# Tuning a minibinder against a DUF4440 protein

The starting design was a helical minibinder of 90 residues, modelled against a DUF4440 domain-containing protein from Micrococcales. Every structure and binding effect described here was predicted by computation rather than measured.

Target sequence: MKYGRDEIEWEELRAAARRCLIELAEDQVITDYSSLNRRLVDDTGFAPFDFNLDRDRAAIGALLGEISRESYADCGVMLSVLVTHRGGTDEGAGFYRLATDLGALPARPSPAQKDTFMSDQVMRSWDLYRRR

Starting binder: MKEEARELLEELEELHSYLKNTDDMEEVNRRLYRFLKKVLKLVRKIKNQKGKESAEAVEYLQRIQKEYRGNRDVYLIILKIARRILKEML

A model of the two together, with the target as the first chain:
């Protein structure tokens, strides 16, 4: 049980989110949390994340974090970088904390280091899945 | 110097609004190019390590603008980073 979802549901959501992020990279675009959430409902039929709930904000962060741990280990790229806020939400704290945990970003990075890392990760994700 | 940064922040927000309301990425590219040159000129007036770091950041933005010409999401990233650079001057 993760964040009120059983393990089968969680794994299906993670697989669907991963596929969505790869499609975004192929298209050289970024999405936001609301758009990803709608896509996950459309693809899986499971209940949407309710971003008014602390649990569900933590849940989608954890889901994306699992995807990025895997993609970073495999290819040196954190695919969750492709999910950002359009209204200035702070997905960045968890994203940057994970980047530090992975050794991709120094401990206590400057705002400039965070900006360059985020921008670089977007472009590297796009490059990794560039259509041939 | 603060006055120049405030003026460029106003220009940034006008450009951000234009970017959100247009499909003409070539015009966005032209405006963004001129805007980044102004930001670079301003940050180069800062004669310490922060000024050097800011200039390097703006030069990075100029490079990704060129490499990803026409990409709306890249232009949004550029404006986000430029906003942070200018706000730190206030």
């Amino acid at each position: 049980m993760k964040y009120g979802r059983d393990e089968i549901e969680w794994e299906e959501l993670r697989a669907a989110a991963r596929r969505c992020l790869i499609e975004l990279a192929e298209d050289q675009v970024i999405t936001d949390y609301s758009s990803l959430n709608r896509r996950l409902v459309d693809d899986t039929g499971f209940a949407p994340f309710d971003f008014n709930l602390d649990r569900d904000r933590a849940a989608i962060g954890a889901l994306l974090g699992e995807i990025s741990r895997e993609s970073y280990a495999d290819c040196g790229v954190m695919l969750s970088v492709l999910v950002t806020h359009r209204g200035g939400t702070d997905e960045g704290a968890g994203f940057y904390r994970l980047a530090t945990d992975l050794g991709a970003l120094p401990a206590r990075p400057s705002p400039a280091q965070k900006d360059t890392f985020m921008s670089d990760q977007v472009m590297r994700s796009w490059d990794l899945y560039r259509r041939r | 110097m603060k006055e120049e940064a405030r003026e460029l922040l106003e220009e940034l927000e006008e450009l951000h609004s234009y970017l959100k309301n247009t499909d003409d990425m070539e015009e966005v590219n032209r405006r963004l190019y001129r805007f980044l040159k102004k930001v670079l000129k301003l940050v180069r007036k800062i004669k310490n390590q922060k000024g050097k770091e800011s200039a390097e950041a703006v030069e990075y933005l100029q490079r990704i603008q060129k490499e990803y010409r026409g990409n709306r999401d890249v232009y949004l990233i550029i404006l986000k980073i430029a906003r942070r650079i200018l706000k730190e001057m206030l």

The binder lay along a helix near the target's C-terminus. From the binder's helix 3, Y60 touched and hydrogen-bonded to target S119, while I64 rested on target M123. In the following loop, Y68 met target M123 and W126, and N71 touched W126 and hydrogen-bonded to the backbone of target Q28.

On the binder's helix 4, D73 sat against target I30 and W126 and hydrogen-bonded to the I30 backbone. Further along, V74 contacted target M123 and W126, and I77, K80 and I81 met target V122, M118 and D115, respectively. Binder R84 lay across target P111, A112 and D115, forming a salt bridge with the aspartate.

## Y60M and R84S

For binding to the target, Y60M with R84S was predicted to be highly detrimental. The variant could not be placed reliably, so its contacts are unknown. Methionine lacks the hydroxyl that tyrosine offered target S119, and serine has neither the reach nor the charge to pair with target D115. Either loss could have mattered, and the starting design was retained.

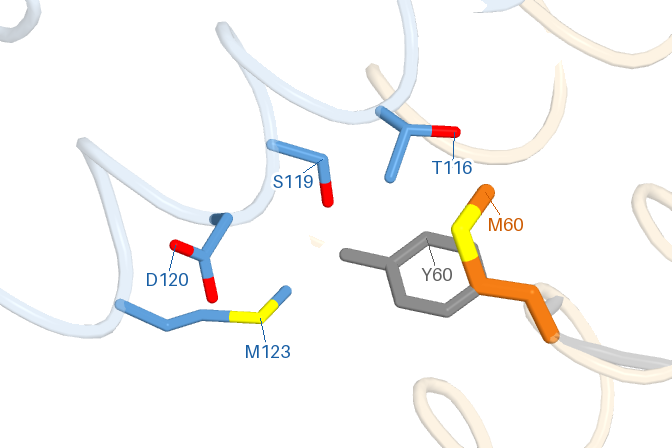
Y60M is laid onto the earlier design's pose, with the old side chain gray, the new one orange, and target T116, S119, D120 and M123 blue. Only one of the repeated predictions is pictured each time, with dashes for its possible hydrogen bonds; the text follows the consensus of the predictions, so the two can differ.

## Y68V and I77Q

Relative to the best design so far, the Y68V and I77Q variant was predicted to bind far worse, and no dependable binding position emerged. Valine offers much less surface than the ring that had covered target M123 and W126, while glutamine is a polar replacement for the hydrocarbon beside target V122. Both plausibly weakened hydrophobic contact, and neither was kept.

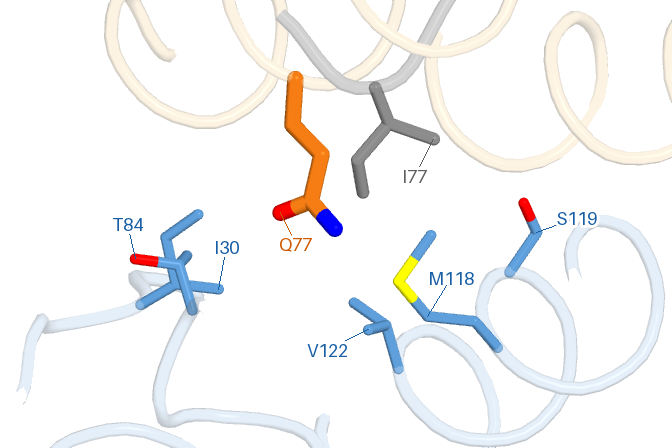
I77Q is shown with target I30, M118, S119 and V122.

## Y60K

With Y60K in the binder, the complex was expected to be about as stable as before. Lysine gave up tyrosine's interactions with target S119 and formed a salt bridge with target D120. Elsewhere, binder N71 and D73 slipped off target W126, and V74 left target M123. The new charge pair may have offset these losses, but the design kept Y60.

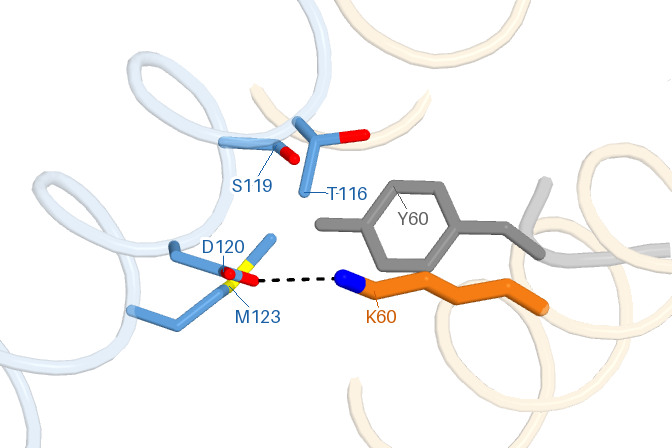
Y60K is shown beside target T116, S119, D120 and M123.

## Y68L and D73I

Think of Y68L with D73I as a predicted downgrade to binding. The binder settled into a different position, where L68 met target I30 and R86 instead of M123 and W126. Binder I73 lay against target D115 and M118, away from the I30 backbone that aspartate had bonded to. Either substitution could have driven the move, and both were dropped.

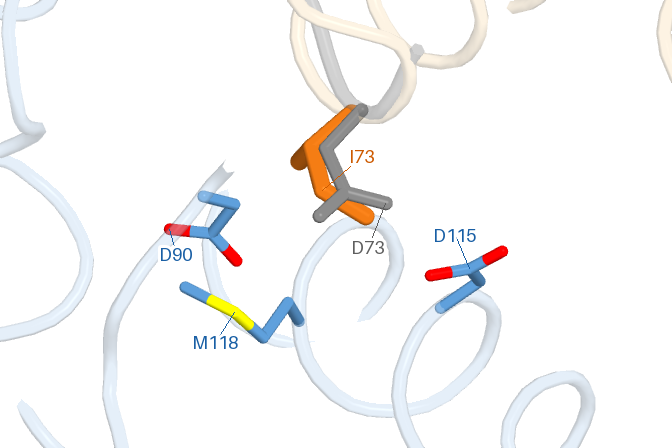
D73I is shown with the old binder laid onto the new pose, near target D90, D115 and M118.

## D73L

Once D73L was introduced, the modelled binder held the target far more loosely. Leucine still touched target I30 and W126, but its side chain could not hydrogen-bond to the I30 backbone. Binder N71 also lost its bond to target Q28, and I77 came away from target V122, although K80 gained a salt bridge with target D90. Hydrophobic contact alone seemed insufficient beside this target loop, so D73 stayed.

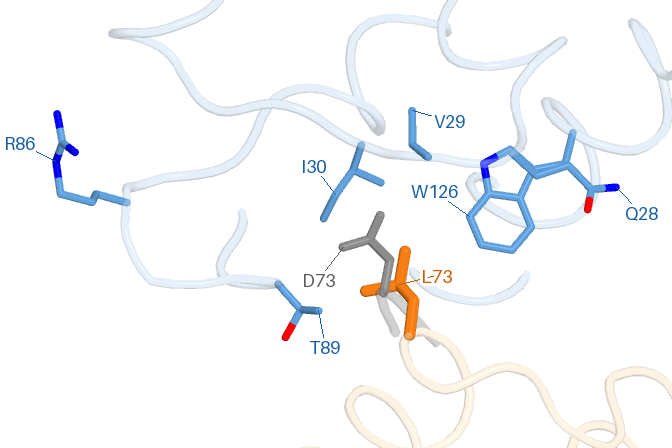
D73L is shown among target Q28, V29, I30 and W126.

## N71M and I77W

The computed outcome of N71M with I77W was a large loss in target engagement, with no trustworthy model of the complex. Methionine cannot reproduce asparagine's side-chain hydrogen bonding near target Q28, and tryptophan may be too bulky for isoleucine's place against target V122. The effects could not be separated, and the pair was discarded.

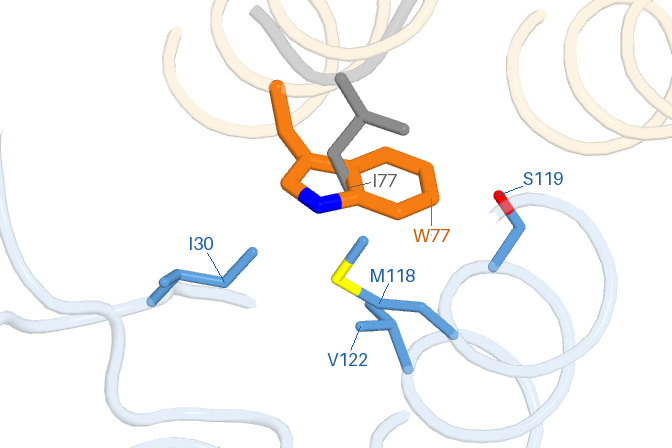
I77W is shown with target I30, M118, S119 and V122.

## D73E

For predicted binding, D73E was detrimental. Glutamate touched target V29 and W126 but no longer contacted or bonded to I30. Binder Y68 lost target W126, and N71 lost its bond to target Q28. Since glutamate keeps the charge and adds only a methylene group, the exact placement of the carboxylate probably mattered. Aspartate was retained.

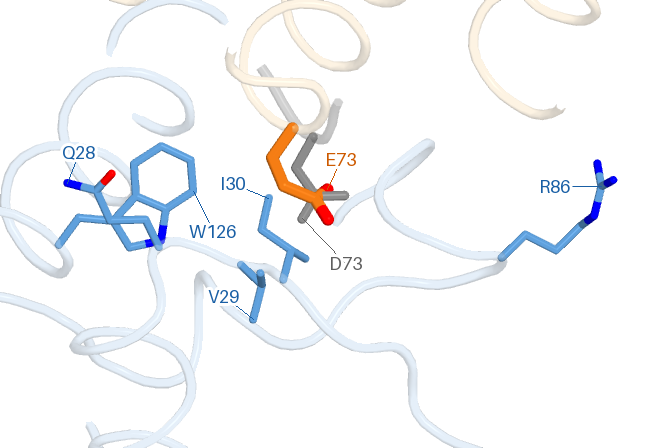
D73E is shown beside target Q28, V29, I30 and W126.

## R44K

Compared with the best design so far, R44K was predicted to bind about the same. This position on the binder's helix 2 made no lasting contact with the target as either arginine or lysine. The swap also preserved the positive charge, leaving little reason to expect a difference, and it was not carried forward.

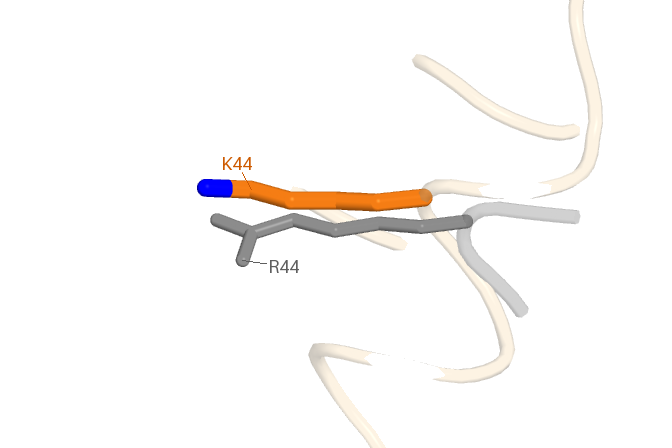
R44K is shown with no target residue close enough to draw.

## R84W

With R84W, the complex was expected to be much less stable, and the binder found no convincing placement. Arginine had combined a flexible stem lying along target P111 and A112 with a positive tip for target D115. Tryptophan is large but rigid and uncharged, which suggests that bulk could not replace that combination. R84 remained.

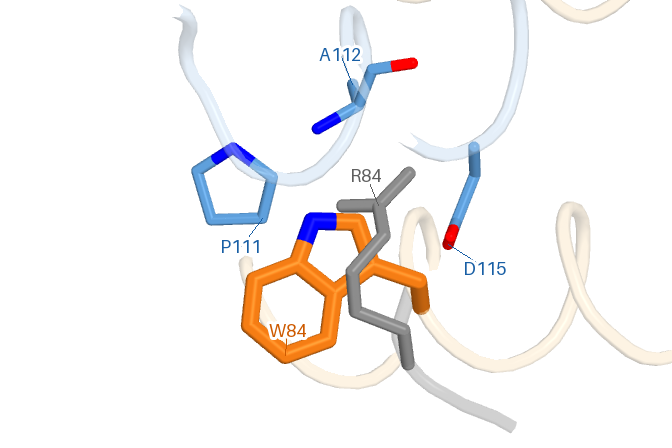
R84W is shown against target P111, A112 and D115.

## R69K

R69K counted as an upgrade to predicted binding. The position lies in the binder loop between helices 3 and 4, next to Y68, but neither arginine nor lysine consistently touched the target. The contacts do not explain the gain. This variant became the best design so far, and K69 was carried forward.

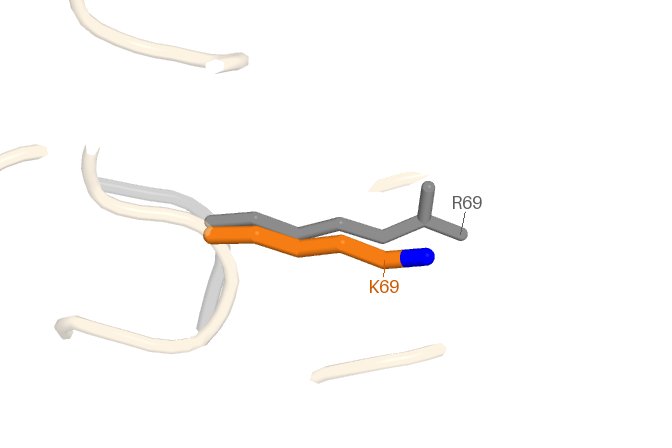
R69K is shown with no target residue within drawing distance.

## V74A and L76F

Once V74A and L76F were added to helix 4, the binder was predicted to hold the target more tightly. Alanine kept valine's contact with target W126 but gave up M123. Phenylalanine only grazed target T89, as leucine had, while binder I77 gained contact with target S119.

A smaller residue at position 74 may have let the helix settle closer, although neither substitution was tested alone. Both joined R69K in the best design so far.

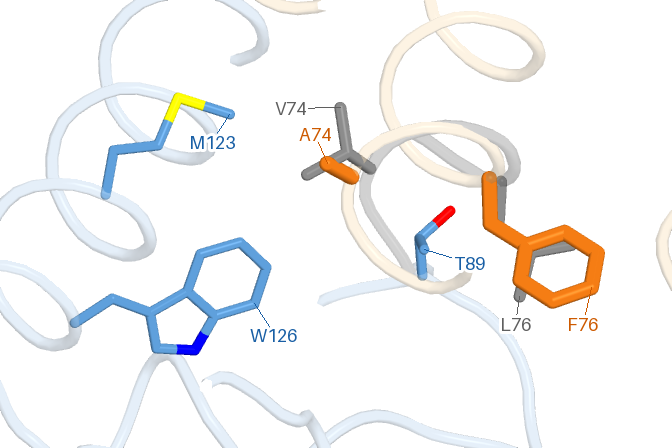
V74A and L76F are shown with target T89, M123 and W126.

## R84V

The predicted outcome of R84V for target engagement was a loss. Valine touched only target A112, giving up P111 and the salt bridge to D115. Binder Y60 also lost its hold on target S119 and a hydrogen bond it had by then made to target D120.

Binder Y68 gained a hydrogen bond to target R130, and K80 gained one to target T89 along with contact at D115. These apparently did not compensate, and arginine was kept.

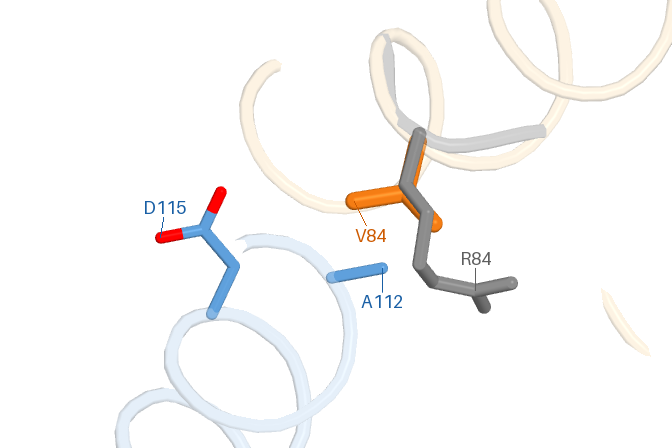
R84V is shown with the old binder laid onto the new pose, beside target A112 and D115.

## F76Y and R84E

For binding, F76Y with R84E was computed to be strongly detrimental. Tyrosine, like phenylalanine, only brushed target T89. Glutamate lost arginine's contacts with target P111 and A112 and hardly reached D115, where an attractive charge pair had become two acids. Repulsion is a plausible cause, though a contribution from F76Y cannot be excluded. Neither was retained.

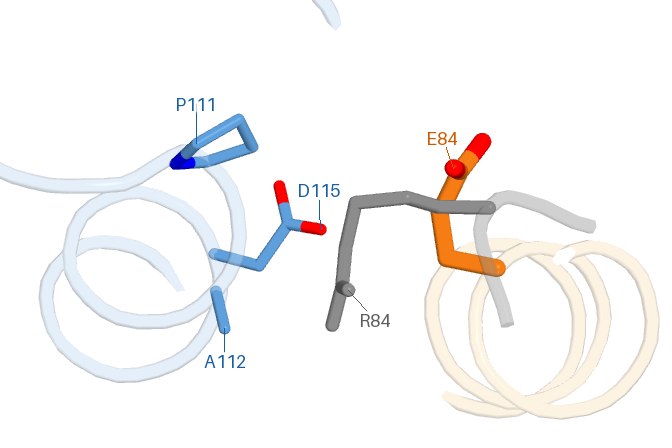
R84E is shown near target P111, A112 and D115.

## Y33S

Relative to the best design so far, Y33S was expected to bind about equally well. Neither residue made a persistent target contact from this spot on the binder's helix 2, which probably explains why removing a whole ring mattered so little. The design kept Y33.

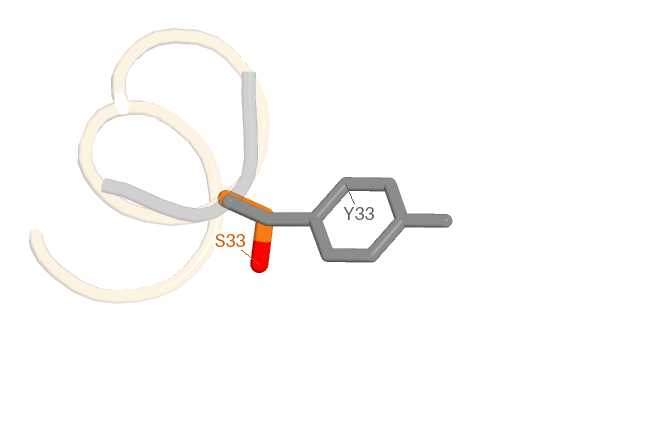
Y33S is shown with no target residue near enough to include.

## Y68F and K80L

With Y68F and K80L, the modelled complex was far less stable. Phenylalanine preserved the loop's contacts with target M123 and W126. Binder K80 had by now been resting on target T89 and M118 and forming a salt bridge with D115, whereas leucine merely skimmed M118. Binder Y60 gained a hydrogen bond to the backbone of target D120.

The contacts point toward the missing lysine, but the paired change does not establish that. Both substitutions were dropped.

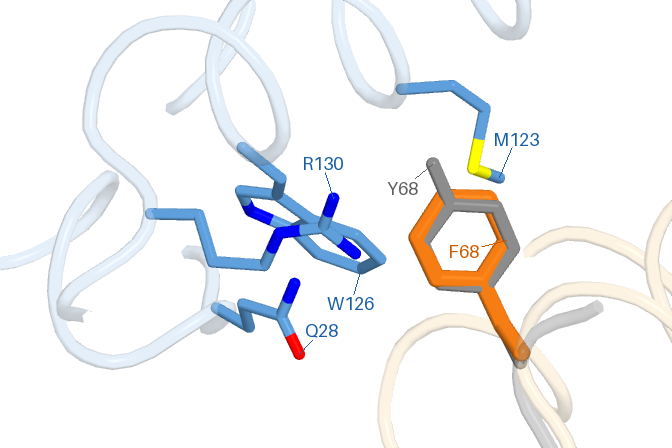
Y68F is shown with target Q28, M123, W126 and R130.

## D73R

Think of D73R as a major downgrade to predicted binding. No reliable bound arrangement was found. Arginine reverses the charge and greatly lengthens the side chain that had fitted against target I30 and W126, so it probably could not preserve the bond to the I30 backbone. D73 stayed in place.

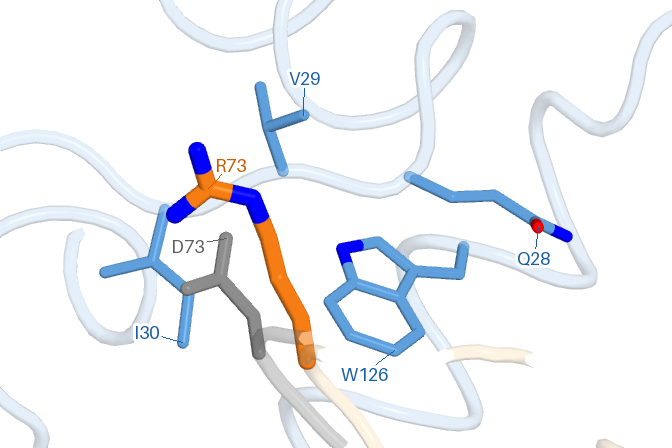
D73R is shown beside target Q28, V29, I30 and W126.

## K47G

Once K47G was introduced, the binder was predicted to hold the target much as before. Glycine removes a charge and allows more backbone flexibility, but this binder loop position had no sustained target contact before or after. The substitution was not kept.

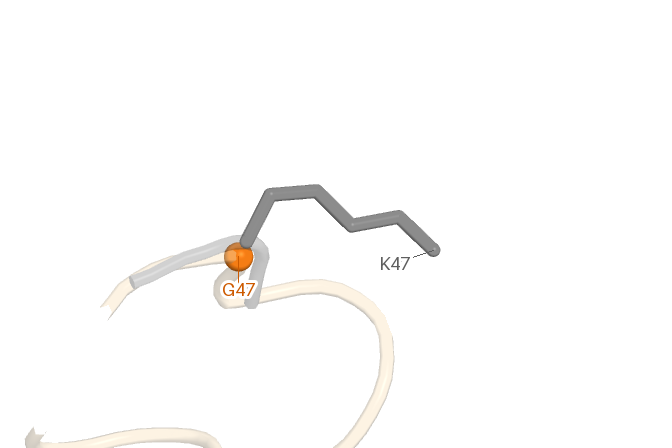
K47G is shown with no target residue close enough to appear.

## The final design

The best design overall carried R69K, V74A and L76F. It was predicted to bind far better than the start, with a confidently modelled interface.

Final binder: MKEEARELLEELEELHSYLKNTDDMEEVNRRLYRFLKKVLKLVRKIKNQKGKESAEAVEYLQRIQKEYKGNRDAYFIILKIARRILKEML

Most of the original contacts survived. In addition, binder Y60 hydrogen-bonded to target D120, I77 spread across target I30, T89, M118 and S119, and K80 reached target T89 and paired with D115.

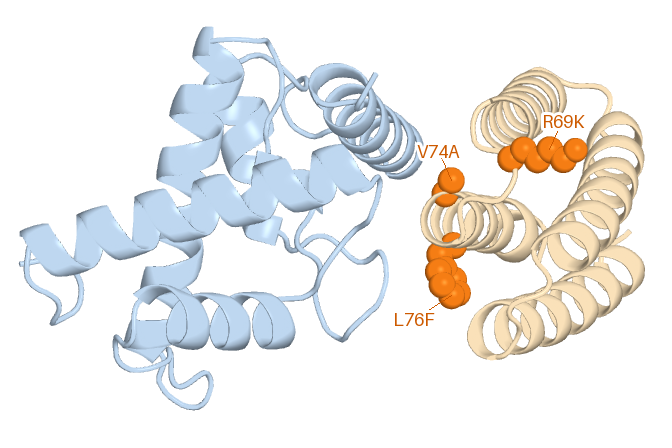
The whole final complex is shown with the target pale blue, the binder pale orange, and side chains that differ from the start as orange spheres.

## What this target wants from a binder

The predictions favor specific polar residues at either end of the binder's contact strip on helix 4. At position 73, a short aspartate suits the backbone of target I30, whereas leucine, arginine and even glutamate did worse. At position 84, arginine suits target P111, A112 and D115, and hydrophobic replacements are best avoided. Keeping K80 and avoiding an acid at 84 also fit the negative charge of D115, though that evidence came from paired substitutions.

Elsewhere, the favored models cover target M123 and W126 with binder I64 and Y68, fit I77 against target M118 and V122, and rest I81 on target D115. Binder N71 supplies a hydrogen bond to target Q28. Variants with a smaller residue at 68, or a polar or bulky one at 77, fared poorly, always alongside another change. Position 60 accepted tyrosine or lysine, both able to interact with target D120.

Finally, the predictions favor a small A74 together with F76, plus K69 for reasons the contacts leave open. All the computed gains came with D73, K80 and R84 left intact.